# Mutating a nanobody against an Acinetobacter LysR family regulator

The target is a LysR family transcriptional regulator from Acinetobacter, and the sequence used may be a single domain of it. The site combines a helix near the N-terminus, a neighbouring strand and a loop near the C-terminus.

Target sequence: MSLTSNELPDWKQLVLNRKEQLGSLQKVADELDYSRTSLSLALRDKYIGSTERLVKKVLAVLGKIECPYLKHEISSIDCQKYKERDAPTQNPAEMRHWRACQSCSIGCGQIKKKE

Starting nanobody: QVQLVESGGGPVEAGGSLRLSCAASGRTSGILSWAWFRQAPGKEREFLSVLYPVFGMTSIADSVKGRFTMSRDPAKITVYLQMNGLKPEDTAVYYCAAGRSGVIRRNPGPEKYDDWGQGTQVTVSS

Modelled complex:
């Protein structure tokens, strides 16, 4: 099934938007550290293997949140890692970061996955 | 480019409701965030709400929380602002904006948006 731009899956919309910003798919592939050929095939639903690794890479690199603790953009996946990690009680600097994430109102985009 | 067309503004009595619509056309595949702002005479544009469709996230400004709700119809490439319990202080020009950045921000400023509608006037009489 071919998707129109209005019906694209979440990760494909991130890739296509970045392509417009950078001017070519090759530049997006370079930014993702990924094969342009494989990326093109996956966008057109012609990639034979699983796209799971590609999707994770796309979300890690192109999915971003402005972190209020770090004061800069981080990937939504890194945000989730900081929030969900065990309390790092043996490292005072990391413990402060961990506490900030437990009270953070932003919620890493995909909000709370569990209960 | 993306063209945004707002509708649904107008005069309304205090306590009333309005639903604003913003339809997008053009290169809509690049839209990663949608926002509503308003601007009263002599004031700066005030953030009201933002929606990030890739992540399914919506944020709304505290000043209107509980009264205003933002939603999206992906089939029509349209976002809405439902406004209930309107007050004279809500009188303003309401703007729809669309951005190509998918960076999630709770309270993005207007400088984060590339495309803007023409604005629609909302006038709340006492």
């Amino acid at each position: 099934m071919s998707l129109t731009s209005n019906e694209l899956p979440d990760w494909k919309q991130l890739v296509l938007n970045r392509k417009e910003q950078l001017g070519s798919l090759q530049k997006v592939a370079d930014e993702l550290d990924y094969s342009r050929t494989s990326l093109s095939l996956a966008l057109r639903d012609k990639y034979i293997g699983s796209t799971e690794r590609l999707v994770k890479k796309v979300l890690a690199v192109l999915g971003k949140i402005e972190c209020p603790y770090l004061k800069h953009e981080i990937s939504s996946i890194d945000c989730q890692k900081y929030k969900e990690r065990d309390a790092p009680t043996q490292n005072p600097a990391e413990m402060r970061h961990w506490r900030a994430c437990q009270s953070c109102s932003i919620g890493c985009g995909q909000i709370k996955k569990k209960e | 480019q993306v063209q945004l067309v707002e509708s649904g503004g107008g005069p309304v009595e205090a306590g009333g409701s309005l639903r604003l619509s913003c339809a997008a056309s053009g290169r809509t595949s690049g839209i990663l965030s949608w926002a509503w702002f308003r601007q009263a005479p002599g004031k700066e544009r005030e953030f009201l709400s933002v929606l990030y469709p890739v992540f399914g996230m919506t944020s709304i400004a505290d000043s209107v929380k509980g009264r205003f709700t933002m939603s999206r119809d992906p089939a029509k490439i349209t976002v809405y602002l439902q406004m209930n319990g309107l007050k004279p202080e809500d009188t303003a020009v309401y703007y729809c904006a669309a951005g190509r950045s998918g960076v999630i921000r709770r309270n993005p400023g207007p400088e984060k948006y590339d495309d803007w509608g023409q604005g629609t006037q909302v006038t709340v009489s006492s």

Residues are numbered sequentially along each chain, not by an antibody scheme. Initially, CDR1 and CDR2 lean on the target helix around Gln13 and Leu14, while CDR3 pairs with the target strand from Lys64 to Glu66. All structures and outcomes here are computed, not measured. Each mutant of the nanobody is compared with the parent sequence, the best design up to that point.

## Glycine 30 to threonine

Gly30 in CDR1 only grazes the target's Asn17. With threonine here, the nanobody is predicted to bind more weakly, and the parent sequence stays. The mutant has no reliable pose, so contacts cannot explain the loss.

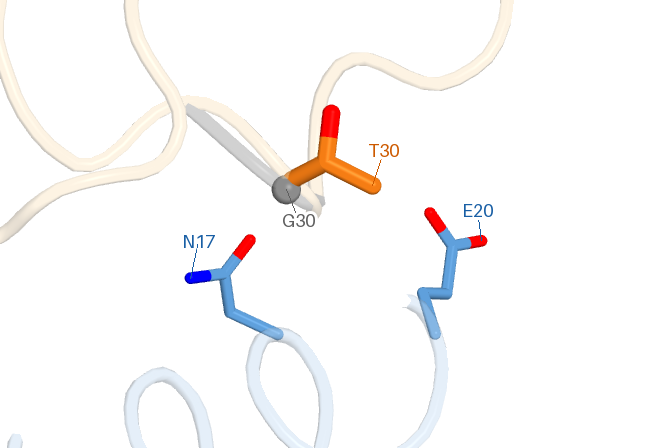
Glycine 30 (gray) to threonine (orange), overlaid on the parent's pose, with target Asn17 and Glu20 (blue). Dashes in these pictures mark polar contacts in a single prediction; the text counts only contacts that most of the models share.

## Leucine 32 to alanine

Leu32, also in CDR1, rests against Gln13, Leu14 and Asn17 of the target helix. The alanine mutant is less likely to bind, by the model, and is dropped. Its placement is uncertain, but a lone methyl group probably covers too little of the helix.

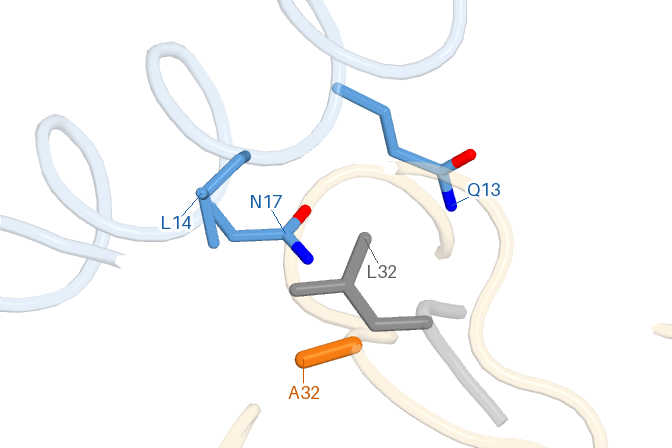
Leucine 32 to alanine, beside target Gln13, Leu14 and Asn17.

## Arginine 100 to methionine

Arg100 in CDR3 makes a backbone hydrogen bond with target Asn17. Methionine weakens predicted binding, so arginine remains. No dependable pose emerges, and the original contact does not reveal why this side chain matters.

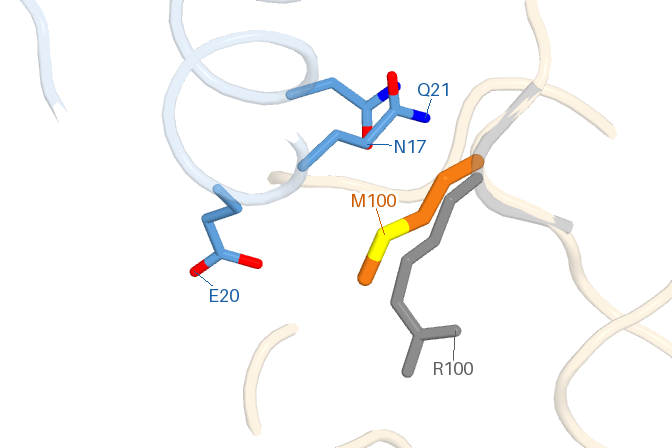
Arginine 100 to methionine, overlaid on the parent's pose, with target Asn17, Glu20 and Gln21.

## Valine 103 to glutamine

Val103 in CDR3 lies against target Lys64, Ile65, Glu66 and Glu73. The glutamine mutant is predicted to bind far more weakly and is discarded. The model cannot place it with confidence. Although most of these neighbours are charged, a compact, strand-favouring valine may fit their aliphatic portions better than a flexible amide does.

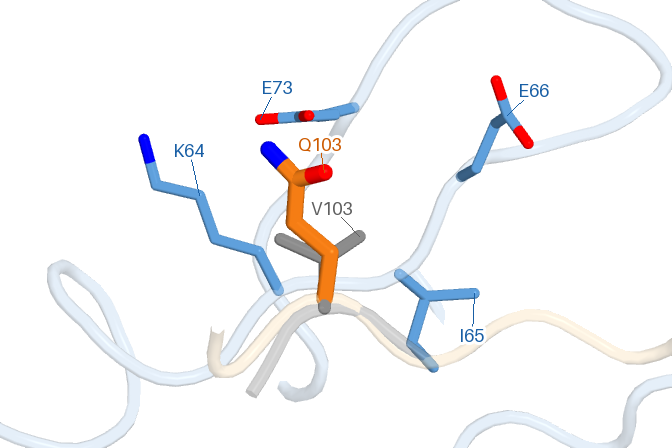
Valine 103 to glutamine, overlaid on the parent's pose, with target Lys64, Ile65, Glu66 and Glu73.

## Proline 53 to leucine

Pro53 in CDR2 has no consistent contact with the target. With leucine, the nanobody is predicted to bind far more tightly, and this mutant becomes the parent sequence.

Leu53 itself only brushes target Asp10 and Gln13, but the pose shifts. The nanobody's Ser29 gains a hydrogen bond to target Glu20, and its Gly30 and Phe55 gain backbone hydrogen bonds with target Asn17 and Asp10, respectively. The benefit therefore looks indirect: proline restricts the backbone, and replacing it may let the loops settle against the helix.

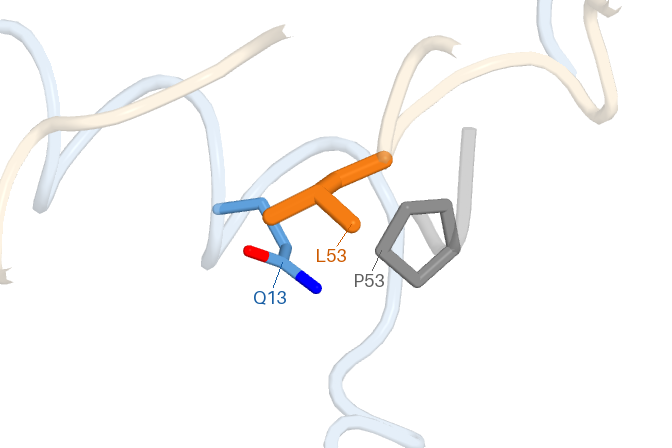
Proline 53 to leucine, near target Gln13.

## Isoleucine 104 to valine

Ile104 in CDR3 pairs backbone to backbone with target Lys64 and Glu66 and sits against Ile65. Valine is just one carbon smaller, yet predicted binding is much weaker, and isoleucine is retained.

Val104 preserves those contacts, but the nanobody moves. Its Leu32 gains contact with target Gln13, while its Ser29 loses the bond to target Glu20 and its Val54 leaves target Asp10 and Gln13. The fit at the strand may thus govern how the other loops meet the helix.

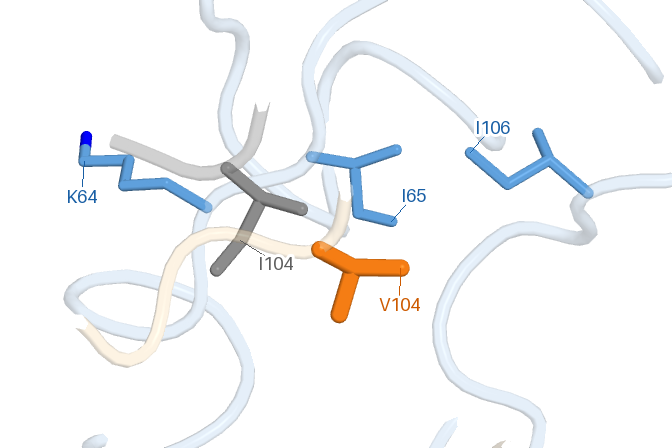
Isoleucine 104 to valine, with target Lys64, Ile65 and Ile106.

## Valine 54 to tyrosine

Val54 in CDR2 nestles against target Asp10, Gln13 and Leu14. By the model, the tyrosine mutant is far less likely to bind, and it is not kept.

In a shifted pose, Tyr54 lies on a different target patch, formed by Glu52, Val55 and Leu59. Nanobody Arg106 gains contact with target Ile106, but nanobody Phe55 loses its hold on Asp10, and Ser29 its bond to Glu20. The ring is probably too large for the space beside the helix.

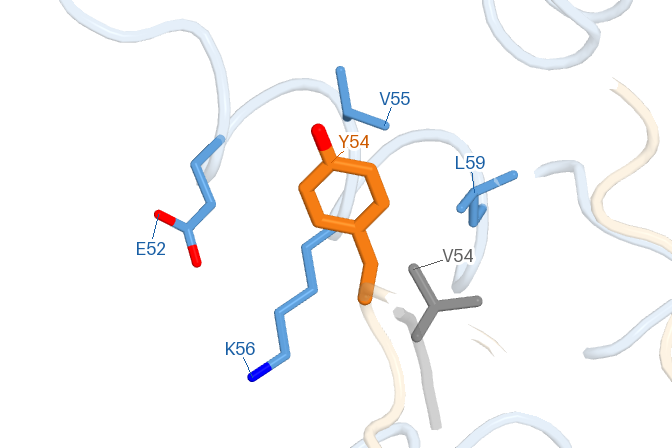
Valine 54 to tyrosine, with the parent overlaid on the new pose, near target Glu52, Val55, Lys56 and Leu59.

## Phenylalanine 55 to leucine

Besides its backbone bond with target Asp10, Phe55 in CDR2 touches a broad target surface that includes Leu14, Leu59, Ile65, Ser76 and Gly107 to Gly109. Predicted binding falls steeply with leucine, leaving the parent sequence unchanged. There is no trustworthy pose, but leucine, though hydrophobic, may be unable to fill the space of a flat ring.

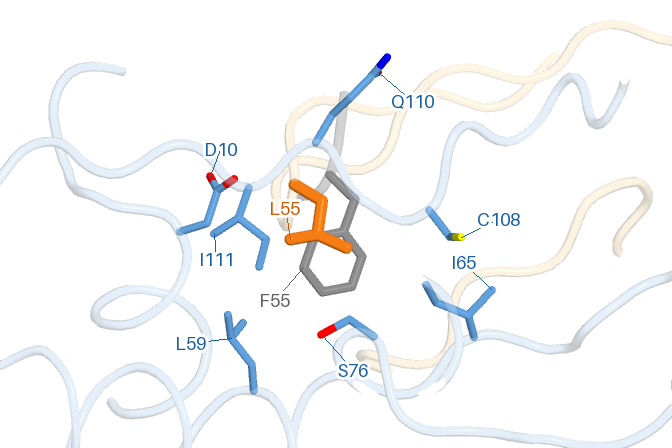
Phenylalanine 55 to leucine, among target residues including Asp10, Leu59, Ile65 and Ser76.

## Isoleucine 104 to glutamine

This mutation puts a polar side chain on the CDR3 residue that pairs with the target strand and contacts Ile65. The mutant is predicted to bind far more weakly and is set aside. It finds no convincing pose. Together with the valine result, this suggests that both the size and the hydrophobicity of isoleucine matter.

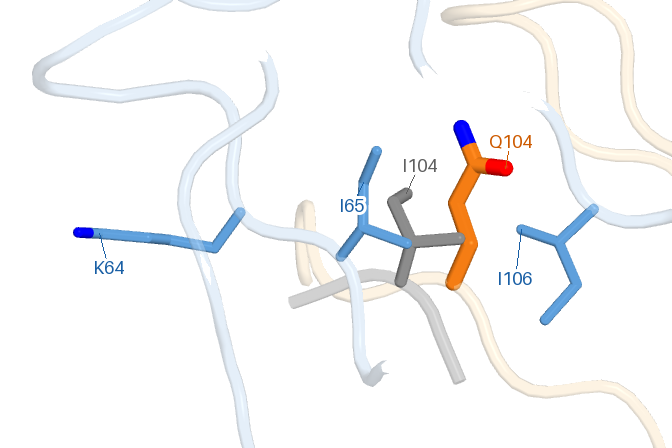
Isoleucine 104 to glutamine, with target Lys64, Ile65 and Ile106.

## Leucine 32 to phenylalanine

In the current parent sequence, Leu32 of CDR1 rests on target Asn17. Phenylalanine gives tighter predicted binding and is carried forward alongside Leu53.

The ring reaches target Leu14 as well as Asn17. In CDR3, Arg106 gains contact with target Pro68, while Arg105 loses its salt bridge to target Glu73. Better hydrophobic coverage of the helix is the likely benefit, consistent with the loss on shrinking to alanine.

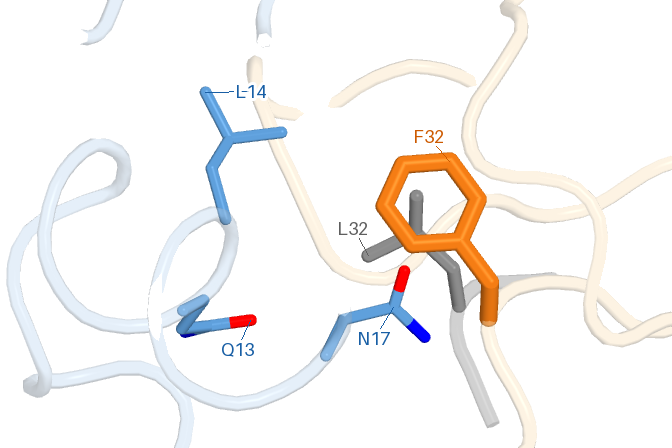
Leucine 32 to phenylalanine, beside target Gln13, Leu14 and Asn17.

## Glycine 30 to threonine, with Phe32 and Leu53 present

Gly30 of CDR1 now lightly touches target Asn17 and Glu20. The threonine mutant is predicted to bind more tightly and becomes the parent sequence.

Thr30 lies against target Glu20 and Gln21 and forms a backbone hydrogen bond with Gln21. Target Asn17 gains backbone bonds with nanobody Ser29 and Ile31, and contacts Leu53 in place of Phe32. Nanobody Phe55 gives up target Leu14 and Cys108. The same mutation was unfavourable in the starting design, so the intervening changes have presumably positioned CDR1 where threonine is useful.

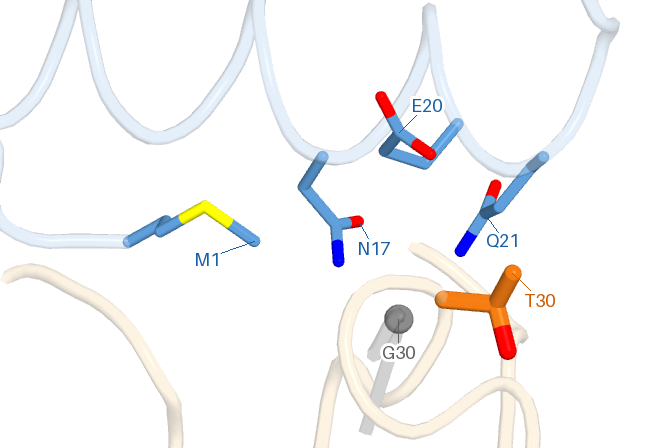
Glycine 30 to threonine, with target Met1, Asn17, Glu20 and Gln21.

## Serine 29 to tyrosine

Ser29 in CDR1 touches and hydrogen bonds to target Glu20, and has a backbone bond with Asn17. Tyrosine makes binding far less likely, by the model, so serine stays.

Tyr29 still touches Glu20 but makes neither bond. Nanobody Thr30 loses its hold on target Gln21 and Ile31 its bond to target Asn17, although Phe32 regains contact there. The bulky ring seems to disrupt the close approach these bonds need.

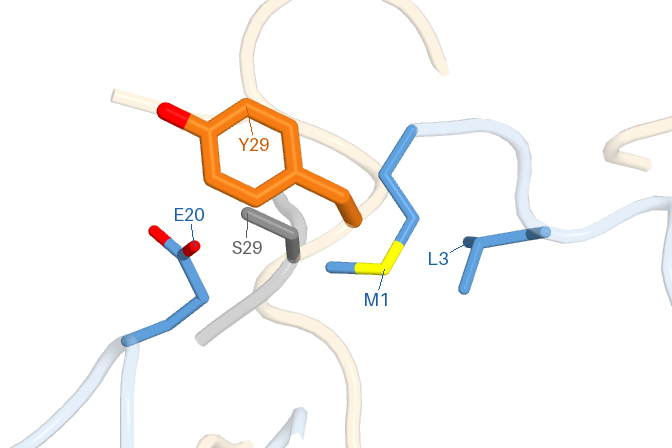
Serine 29 to tyrosine, near target Met1, Leu3 and Glu20.

## Tyrosine 52 to arginine

Tyr52 in CDR2 makes only glancing contact with target Ile106. The arginine mutant is predicted to bind much more weakly and is rejected. Its pose is uncertain, and so slight a contact does not explain the loss; the tyrosine may instead support the nanobody's own loops.

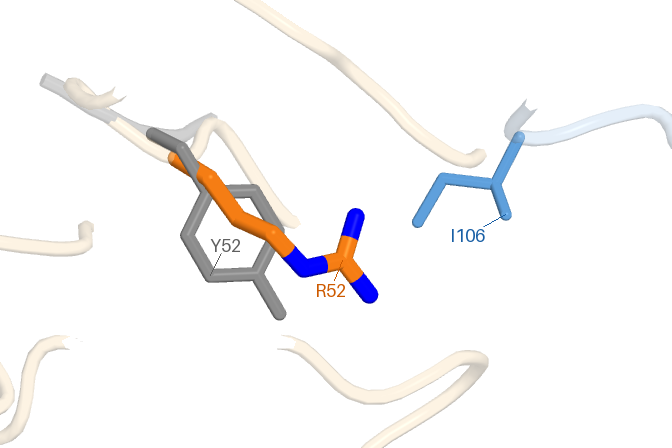
Tyrosine 52 to arginine, overlaid on the parent's pose, with target Ile106.

## Phenylalanine 32 to serine

Phe32 in CDR1 now leans on target Leu14. Predicted binding is weaker with serine, and phenylalanine is kept. Ser32 trades that contact for hydrogen bonds to target Asn17 and Gln21, which apparently do not repay the lost hydrophobic packing.

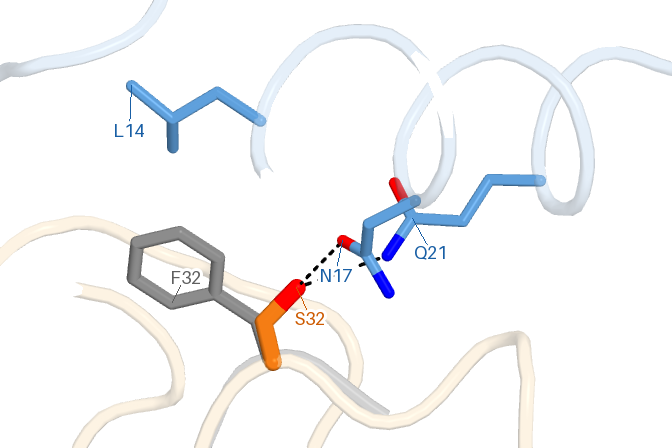
Phenylalanine 32 to serine, beside target Leu14, Asn17 and Gln21.

## Phenylalanine 55 to histidine

Phe55 in CDR2 sits among target Asp10, Leu59, Gly63, Ser76, Gly109 and Ile111. The model makes the histidine mutant far less likely to bind, and the parent sequence stands. No reliable pose results. Histidine is aromatic but smaller and more polar, so, given the leucine result, this pocket probably needs a large, nonpolar ring.

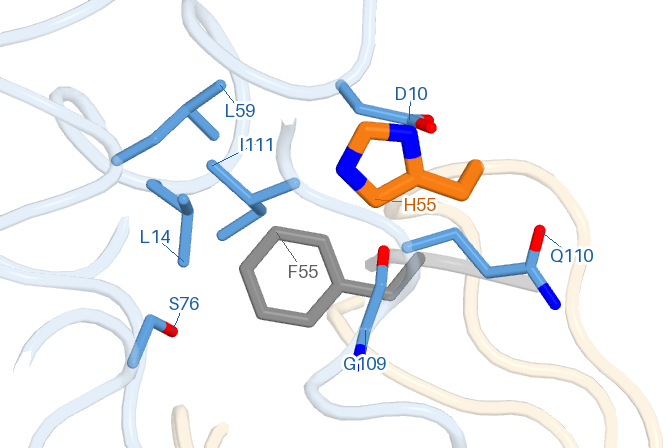
Phenylalanine 55 to histidine, among target residues including Asp10, Leu59, Ser76 and Ile111.

## The final design and what the target prefers

The best design carries proline 53 to leucine, leucine 32 to phenylalanine and glycine 30 to threonine. It is predicted to bind far more tightly than the starting nanobody, with a confidently modelled interface.

Final nanobody: QVQLVESGGGPVEAGGSLRLSCAASGRTSTIFSWAWFRQAPGKEREFLSVLYLVFGMTSIADSVKGRFTMSRDPAKITVYLQMNGLKPEDTAVYYCAAGRSGVIRRNPGPEKYDDWGQGTQVTVSS

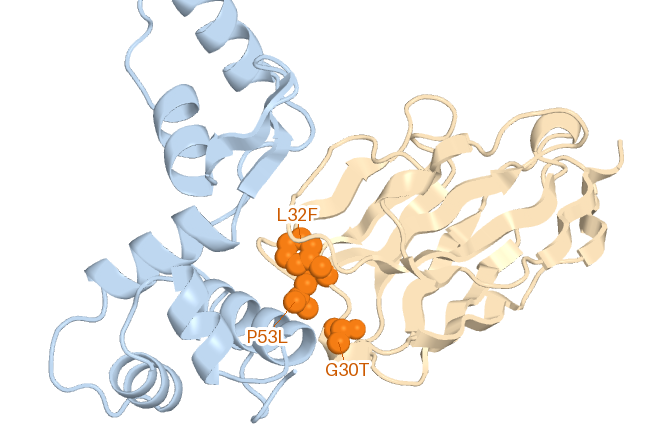
The final complex, with the target pale blue, the nanobody pale orange and the side chains that differ from the start as orange spheres.

Along the target helix, the predictions favour a closely fitting CDR1, with small, polar Ser29 and Thr30 bonding to target Asn17, Glu20 and Gln21, and a large hydrophobic residue at position 32 covering target Leu14. Threonine's advantage appears only in the design that already has Leu53 and Phe32.

In CDR2, they favour tyrosine at 52, leucine over proline at 53, a compact valine at 54 and phenylalanine in the pocket at 55. In CDR3, they favour Val103 and Ile104 along the target strand, and arginine over methionine at 100. Nanobody Met57 and Arg106 add packing and Arg105 forms a salt bridge with target Glu66, though no mutant tests them.

The predictions argue against bulky rings at 29 and 54, small side chains at 32, arginine at 52 and glutamine at 103 or 104. Even conservative trimming of Phe55 or Ile104 carries a large predicted cost.